The starting design is a nanobody modelled against a GrlR family regulatory protein from Falsirhodobacter. Its CDR3 rests on the target's strands, while CDR1 and CDR2 reach neighbouring loops.

Target sequence: MIEGLYHAHFSTDKDQGDGVAYLQDGKLHGGDSAMYYRGTYSVDGDRFEADLEVGCHTENTPITSITGAEVARHKISGTVDGEKVVCKAQTDQSPSVELDLVLTPIA

Starting nanobody: QVQLVESGGGLVQPRGSLRLSCAASGFSISIYFVSWYRQAPGKEREMVSTISSNGGSTNYSDSVKGRFTISRDNAKNTVYLHMNSLKPEDTAVYYCNAKAPGIQPWGQGTQVTVSS

This is the structural model for those sequences.
């Protein structure tokens, strides 16, 4: 699995969107226009796993600072398929609700 | 179709109260942070309130703090904005916006008018 900057494509059955993520040394940092993601990942053979905190950055920035943490945890599992990683993400509080994710290297 | 549908707007007297609802259909709201925004005619859209996906954290703009309360009921797939002590300055179209990684759908809005 190549380390570095990735395009992150998120989708459900009904909607889709994009972000970016940087993966190096077992650490993932990324975001999009509204949310940030950070945490850890591991690769074992073609198996990809990650554990991320996801929070909102737009609601806490323009006028006031956050007085408490607003984060959700996402468990990510997927398979390395060539240079891409094809994944599903689930939250702890709604594990039956899945978010599809495809990571593609930005060359 | 993925939809957020706001309801509960209307005409109300000053110091009155309203409850807005943001109902999700075609998807589960439970993984989404939800924000209420408002936009008065000729003004920029502004954030009103945000609630985290599990409901454990809430945030409010200074203009509504102490008067408005955001809440969620994930079992009913709905987020609420309880508006008390309404002022003419609260007159606007109110929008809900759901936020998850990469995916941030908007509702079409509900009009709130506070007469004077």
């Amino acid at each position: 699995m190549i380390e570095g900057l990735y395009h992150a494509h998120f989708s459900t059955d009904k909607d889709q969107g994009d972000g970016v993520a940087y993966l190096q040394d077992g650490k993932l940092h990324g975001g999009d226009s509204a949310m940030y993601y950070r945490g850890t990942y591991s690769v074992d053979g073609d198996r990809f796993e990650a554990d991320l905190e996801v929070g909102c950055h737009t609601e806490n920035t323009p006028i006031t600072s956050i007085t408490g943490a607003e984060v959700a945890r996402h468990k990510i599992s997927g398979t390395v398929d060539g240079e891409k990683v094809v994944c599903k993400a689930q939250t702890d509080q709604s594990p039956s609700v899945e978010l599809d994710l495809v990571l593609t290297p930005i060359a | 179709q993925v939809q957020l549908v706001e309801s509960g707007g209307g005409l109300v007297q000053p110091r009155g109260s309203l409850r807005l609802s943001c109902a999700a259909s075609g998807f589960s709201i439970s993984i989404y942070f939800v924000s209420w925004y408002r936009q008065a005619p000729g003004k920029e859209r502004e954030m009103v309130s945000t609630i985290s996906s599990n409901g454990g954290s809430t945030n409010y703009s200074d203009s509504v703090k102490g008067r408005f309360t955001i809440s969620r009921d994930n079992a009913k797939n709905t987020v609420y904005l309880h508006m008390n002590s309404l002022k003419p300055e609260d007159t606007a179209v109110y929008y809900c916006n759901a936020k998850a990684p990469g995916i941030q759908p908007w509702g079409q809005g509900t009009q709130v008018t506070v007469s004077s």

Numbering runs sequentially along each chain, with no antibody scheme. All structures and binding effects here are computed and would need testing at the bench.

The binder's Pro101 sits among target Phe10, Tyr37, Val54 and Leu99, and its Lys99 forms a salt bridge with target Glu59. Below, changed residues are always the binder's, and the residues they touch are the target's. Each mutant is compared with the baseline, the best design so far.

T58K/P101V/I103Y changes Thr58, which grazes Glu70, Pro101 in its hydrophobic patch, and Ile103, which packs on Phe10, Ser11, Asp15 and Gln16. The bottom line is far poorer predicted binding. No reliable pose emerges, perhaps because CDR3 loses a rigid ring while gaining a bulky aromatic.

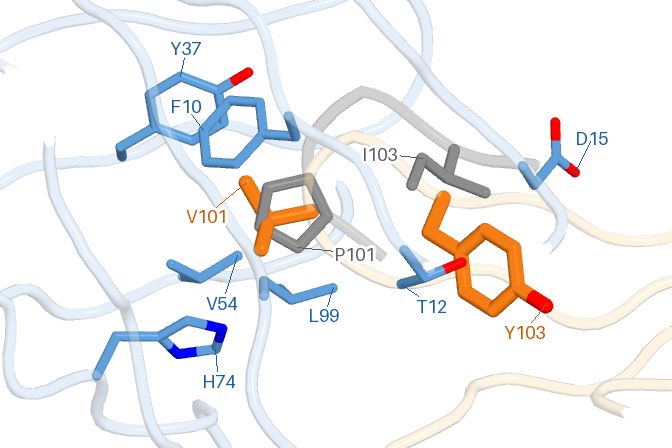
P101V and I103Y near target Phe10, Asp15 and Tyr37, with old side chains gray, new ones orange and target residues blue. The close-ups each come from a single predicted structure, whose polar contacts are dashed; the text follows the consensus of the predictions, so the two can differ.

S28D/I103M/Q104S replaces Ile103 along with Ser28, which lies against Val97, and Gln104, which hydrogen-bonds to Asp32 and packs on Ala34. Predicted affinity is greatly reduced, with no convincing pose. Methionine is hydrophobic but unbranched, so shape may matter at 103, although the other changes could be responsible.

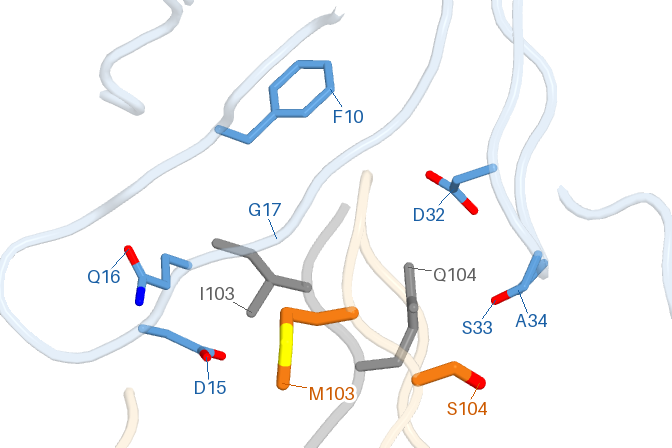
I103M and Q104S near target Phe10, Gln16 and Asp32.

I31F/I103Q/Q104S alters the same CDR3 pair plus Ile31, which rests on Thr91 and Val97. With these changes, the binder is predicted to hold the target far less firmly. Its placement is uncertain; a polar glutamine plausibly makes a poor partner for Phe10.

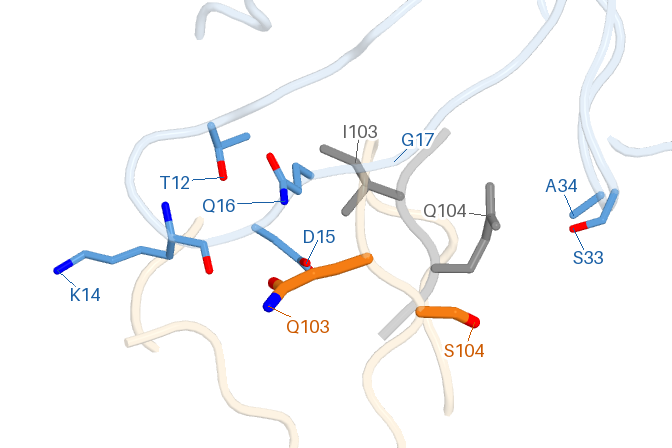
I103Q and Q104S overlaid on the baseline pose, near target Asp15, Gln16 and Ala34.

G26A/T58M/N59S changes three peripheral residues: Gly26 brushes Lys14, Thr58 brushes Glu70, and Asn59 brushes Asn60 and Glu70. This mutant is predicted to engage the target more strongly and becomes the baseline. Ser59 packs on Ile66, Met58 lightly touches Ser65 through Thr67, and Ala26 still only grazes Lys14. Binder Phe33 loses Val71. A closer fit of CDR2 to the target loop may explain the gain, though no change is isolated.

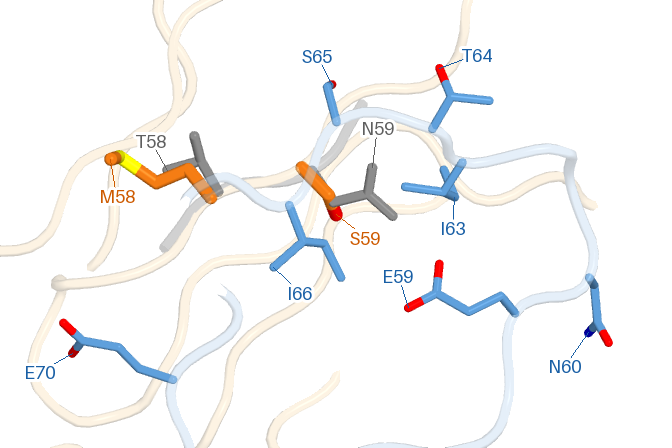
N59S and T58M near target Ile63, Ser65 and Ile66.

S28T/I31V/P101I alters the two residues lying on Val97, and the proline in the hydrophobic patch. The upshot is poorer predicted binding. Thr28 hardly reaches Val97, Val31 has no consistent contact, and Ile101 trades Leu99 for His74. Binder Tyr32 gains Met35 and Val54, but this apparently cannot offset the lost packing.

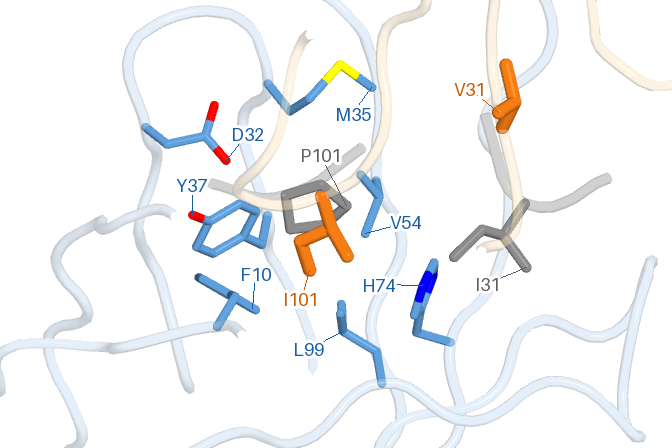
P101I and I31V, with target Phe10, Tyr37, His74 and Leu99.

I31Y/S52T/I103Q changes Ile31 on Thr91 and Val97, Ile103 on Phe10, and Ser52, which has no stable partner in this baseline. Computed affinity falls sharply, and no dependable pose remains. Losing two aliphatic contacts at once is a plausible cause.

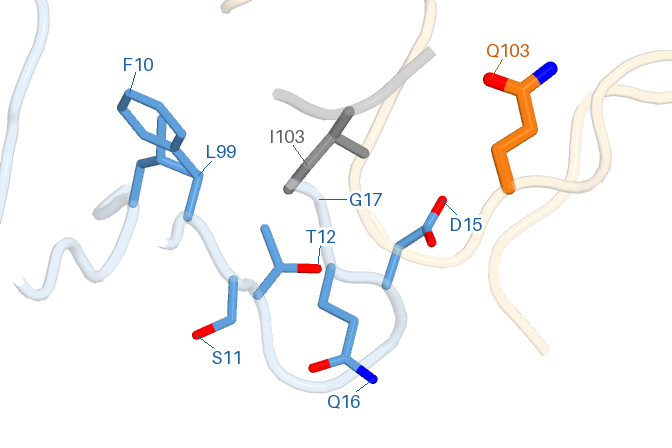
I103Q overlaid on the baseline pose, near target Phe10, Ser11 and Gln16.

N54V/P101T replaces Pro101 and Asn54, which hydrogen-bonds to Glu70 and packs on Gln93. The binder is now expected to hold on much less firmly, and cannot be placed with confidence. Valine cannot make that side-chain bond, and threonine brings a hydroxyl to a largely nonpolar patch; either could hurt.

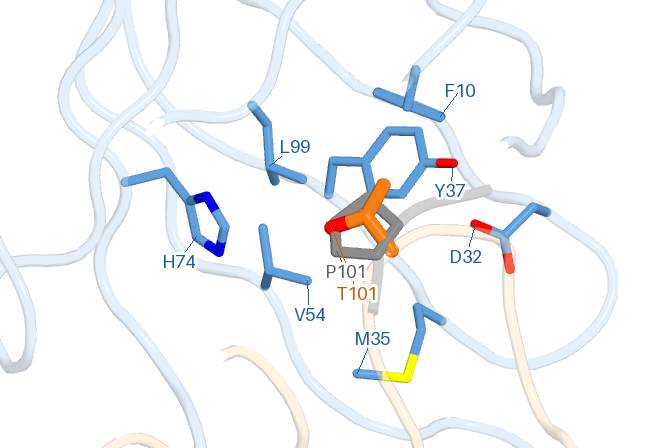
P101T near target Phe10, Tyr37, Val54 and Leu99.

I31L/S52T/S57G changes Ile31 on Thr91 and Val97, the unengaged Ser52, and Ser57, which packs on Glu70 and hydrogen-bonds to the backbone of Gly68 and Glu70. The mutant engages the target more strongly in the prediction and is carried forward. Leu31 keeps only Val97 and Gly57 makes glancing contacts, but Thr52 packs on Ile63 and Glu70. Binder Phe33 gains Gly55, Ile63 and Val71, while Ser59 leaves Ile66. An added methyl at 52 and extra room at 57 may let the target loop settle closer.

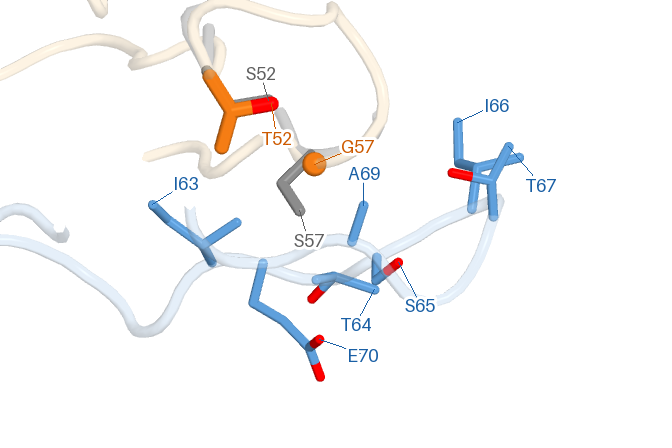
S57G and S52T near target Ile63, Ser65 and Glu70.

M58E/P101W/Q104R replaces Pro101 in its patch, Met58, which now pairs backbones with Thr64 and packs on Ile66, and Gln104, which bonds to Asp32 and Ser33. The net result is much poorer predicted binding. The pose shifts: Trp101 keeps the patch and adds a backbone bond to Asp32, but Glu58 and Arg104 lose their predecessors' hydrogen bonds. Binder Phe33 and Thr52 leave Ile63, and Ile103 leaves Phe10. The large indole may be levering the binder out of position.

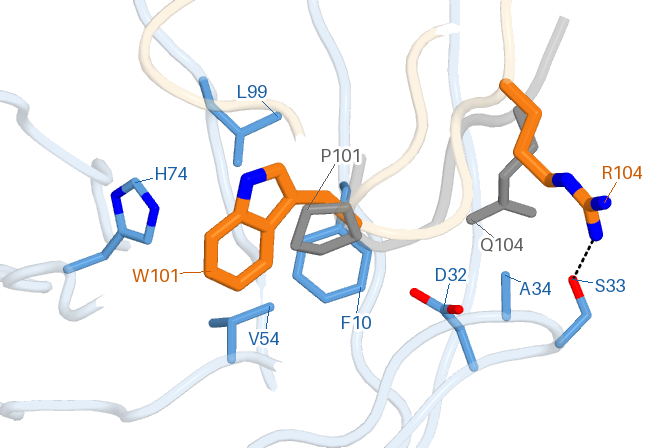
P101W and Q104R near target Phe10, Asp32 and His74.

M58T/I103Q/Q104S changes the residues resting on Ile66, Phe10 and Ala34, respectively. Modelled affinity drops steeply, with no credible pose. The starting design docks with Thr58, so suspicion falls mainly on the CDR3 pair.

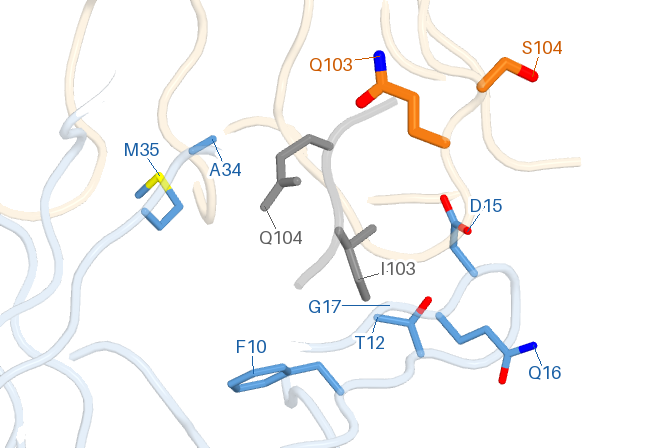
I103Q and Q104S overlaid on the baseline pose, near target Phe10, Gln16 and Ala34.

S59V/A100K changes Ser59, now against Thr61 and Ile63, and Ala100, which just reaches Asp32 and Met35. The predicted hold is far weaker, and the pose is unresolved. The old contacts offer little explanation, though both sites may lack room for larger side chains.

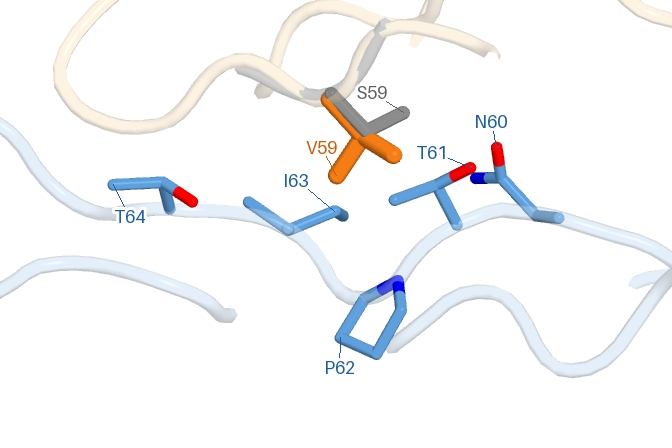
S59V overlaid on the baseline pose, near target Thr61 and Ile63.

S30N/L31F/S53Y replaces Ser30, hydrogen-bonded to Ser94, Leu31 on Val97, and Ser53, which skims Ala72 and Gln93. This mutant is predicted to engage less strongly than the baseline. Yet Phe31 spreads across His74, Thr91, Leu99 and their neighbours, and Tyr53 bonds to Asp92 and the Arg73 backbone. Asn30 loses the Ser94 bond, which may matter, but the contacts do not fully explain the decline. Touching more of the target is no guarantee of a better design.

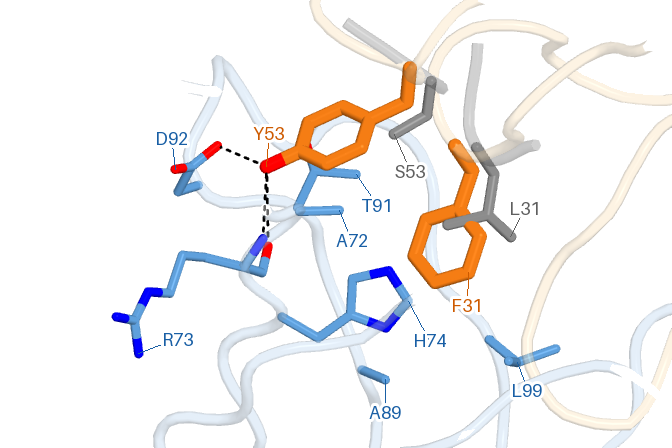
L31F and S53Y near target His74, Thr91 and Asp92.

M58T/I103R/Q104N changes Met58 beside Thr64 and Ile66, Ile103 on Phe10, and Gln104 at Asp32 and Ser33. The bottom line is far poorer computed binding, with no trustworthy pose. Arginine might seem suited to nearby Asp15, but compact hydrophobic packing probably counts for more here.

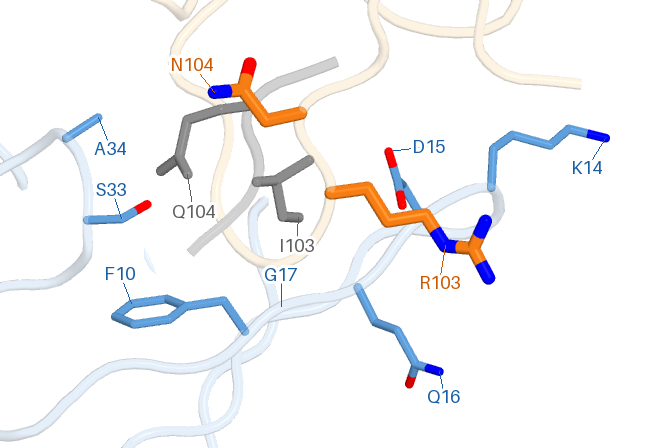
I103R and Q104N overlaid on the baseline pose, near target Phe10, Asp15 and Ser33.

F33V/M58N replaces Met58 on Ile66 and Phe33, whose ring lies among Met35, Gly55, Cys56, Ile63, Val71 and Ala72. Predicted affinity is heavily reduced, and no clear pose forms. Valine is probably too small to fill the ring's place, though Asn58 may contribute.

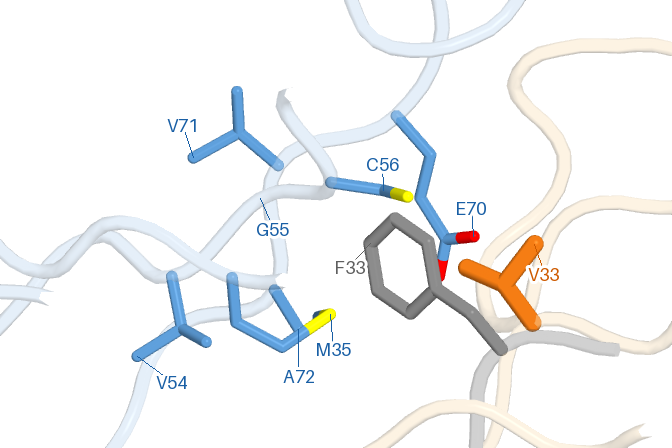
F33V near target Met35, Cys56, Val71 and Ala72.

L31I/G56D changes Leu31, on Val97, and Gly56, whose backbone bonds to Ser65 and Ile66. With this pair, the binder is predicted to hold the target more firmly, making it the new baseline. The restored Ile31 regains Thr91, Asp56 keeps only the Ser65 backbone bond, and binder Met47 packs on Glu59. Better packing at 31 may help; the aspartate side chain has no evident partner.

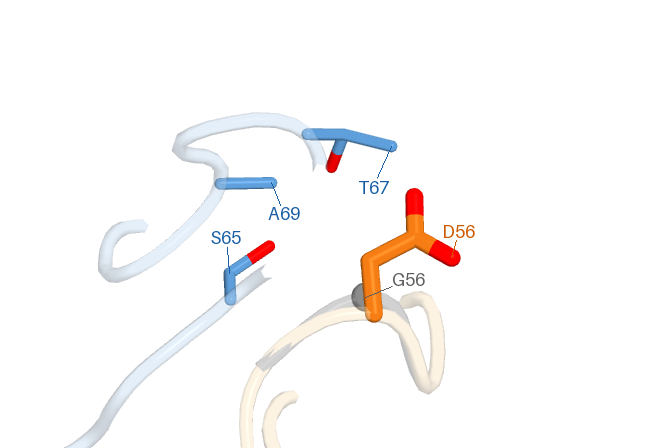
G56D near target Ser65, Thr67 and Ala69.

S30D/S59E/G102L changes three hydrogen-bonding residues: Ser30 bonds to Ser94, Ser59 now to target Glu59, and the Gly102 backbone to Asp32. The mutant is expected to engage far less strongly, and yields no reliable pose. The new glutamate could repel target Glu59, and leucine may not fit where glycine does.

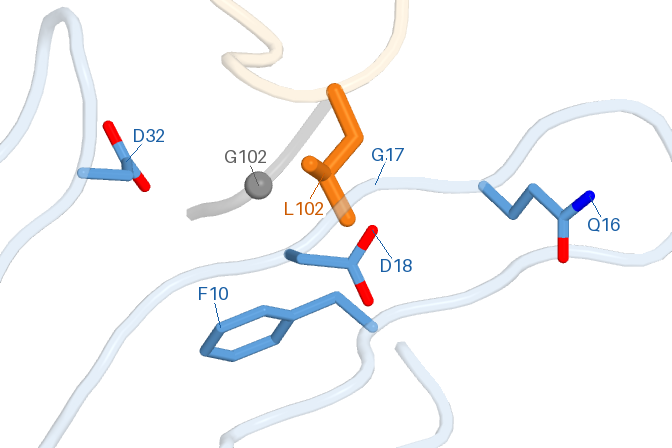
G102L overlaid on the baseline pose, near target Phe10, Gly17 and Asp32.

The best design overall carries G26A/S52T/G56D/S57G/T58M/N59S. It is predicted to bind far better than the start, with a confidently modelled interface.

Final nanobody: QVQLVESGGGLVQPRGSLRLSCAASAFSISIYFVSWYRQAPGKEREMVSTITSNGDGMSYSDSVKGRFTISRDNAKNTVYLHMNSLKPEDTAVYYCNAKAPGIQPWGQGTQVTVSS

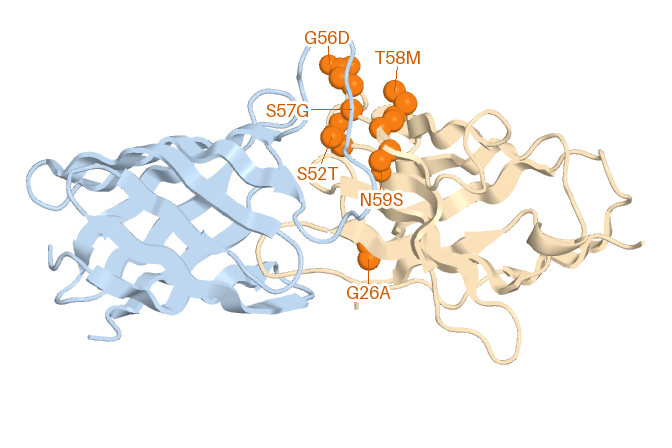
The final complex, with the target pale blue, the binder pale orange and side chains that differ from the start as orange spheres.

For this target, the predictions favor keeping the binder's hydrophobic core: Pro101 against target Phe10, Tyr37, Val54 and Leu99, Ile103 beside Phe10, and an aromatic Phe33 among Met35, Cys56 and Val71. Binder position 31 suits isoleucine or leucine on target Val97. Around that core, they favor binder Lys99, Thr50 and Ser59 as partners for target Glu59, Gly102 at Asp32, Gln104 on Ala34, and Ser30 bonded to Ser94.

The modelled gains come mostly with CDR2 changes, where Thr52, Gly57, Met58 and Ser59 fit along the target loop around Ile63 and Thr64 through modest packing and backbone bonds. The predictions argue against replacing binder residues 101 to 104, adding aromatic bulk at 31, shrinking 33, or placing an acid beside target Glu59. Every mutant combines changes, so each preference remains an inference.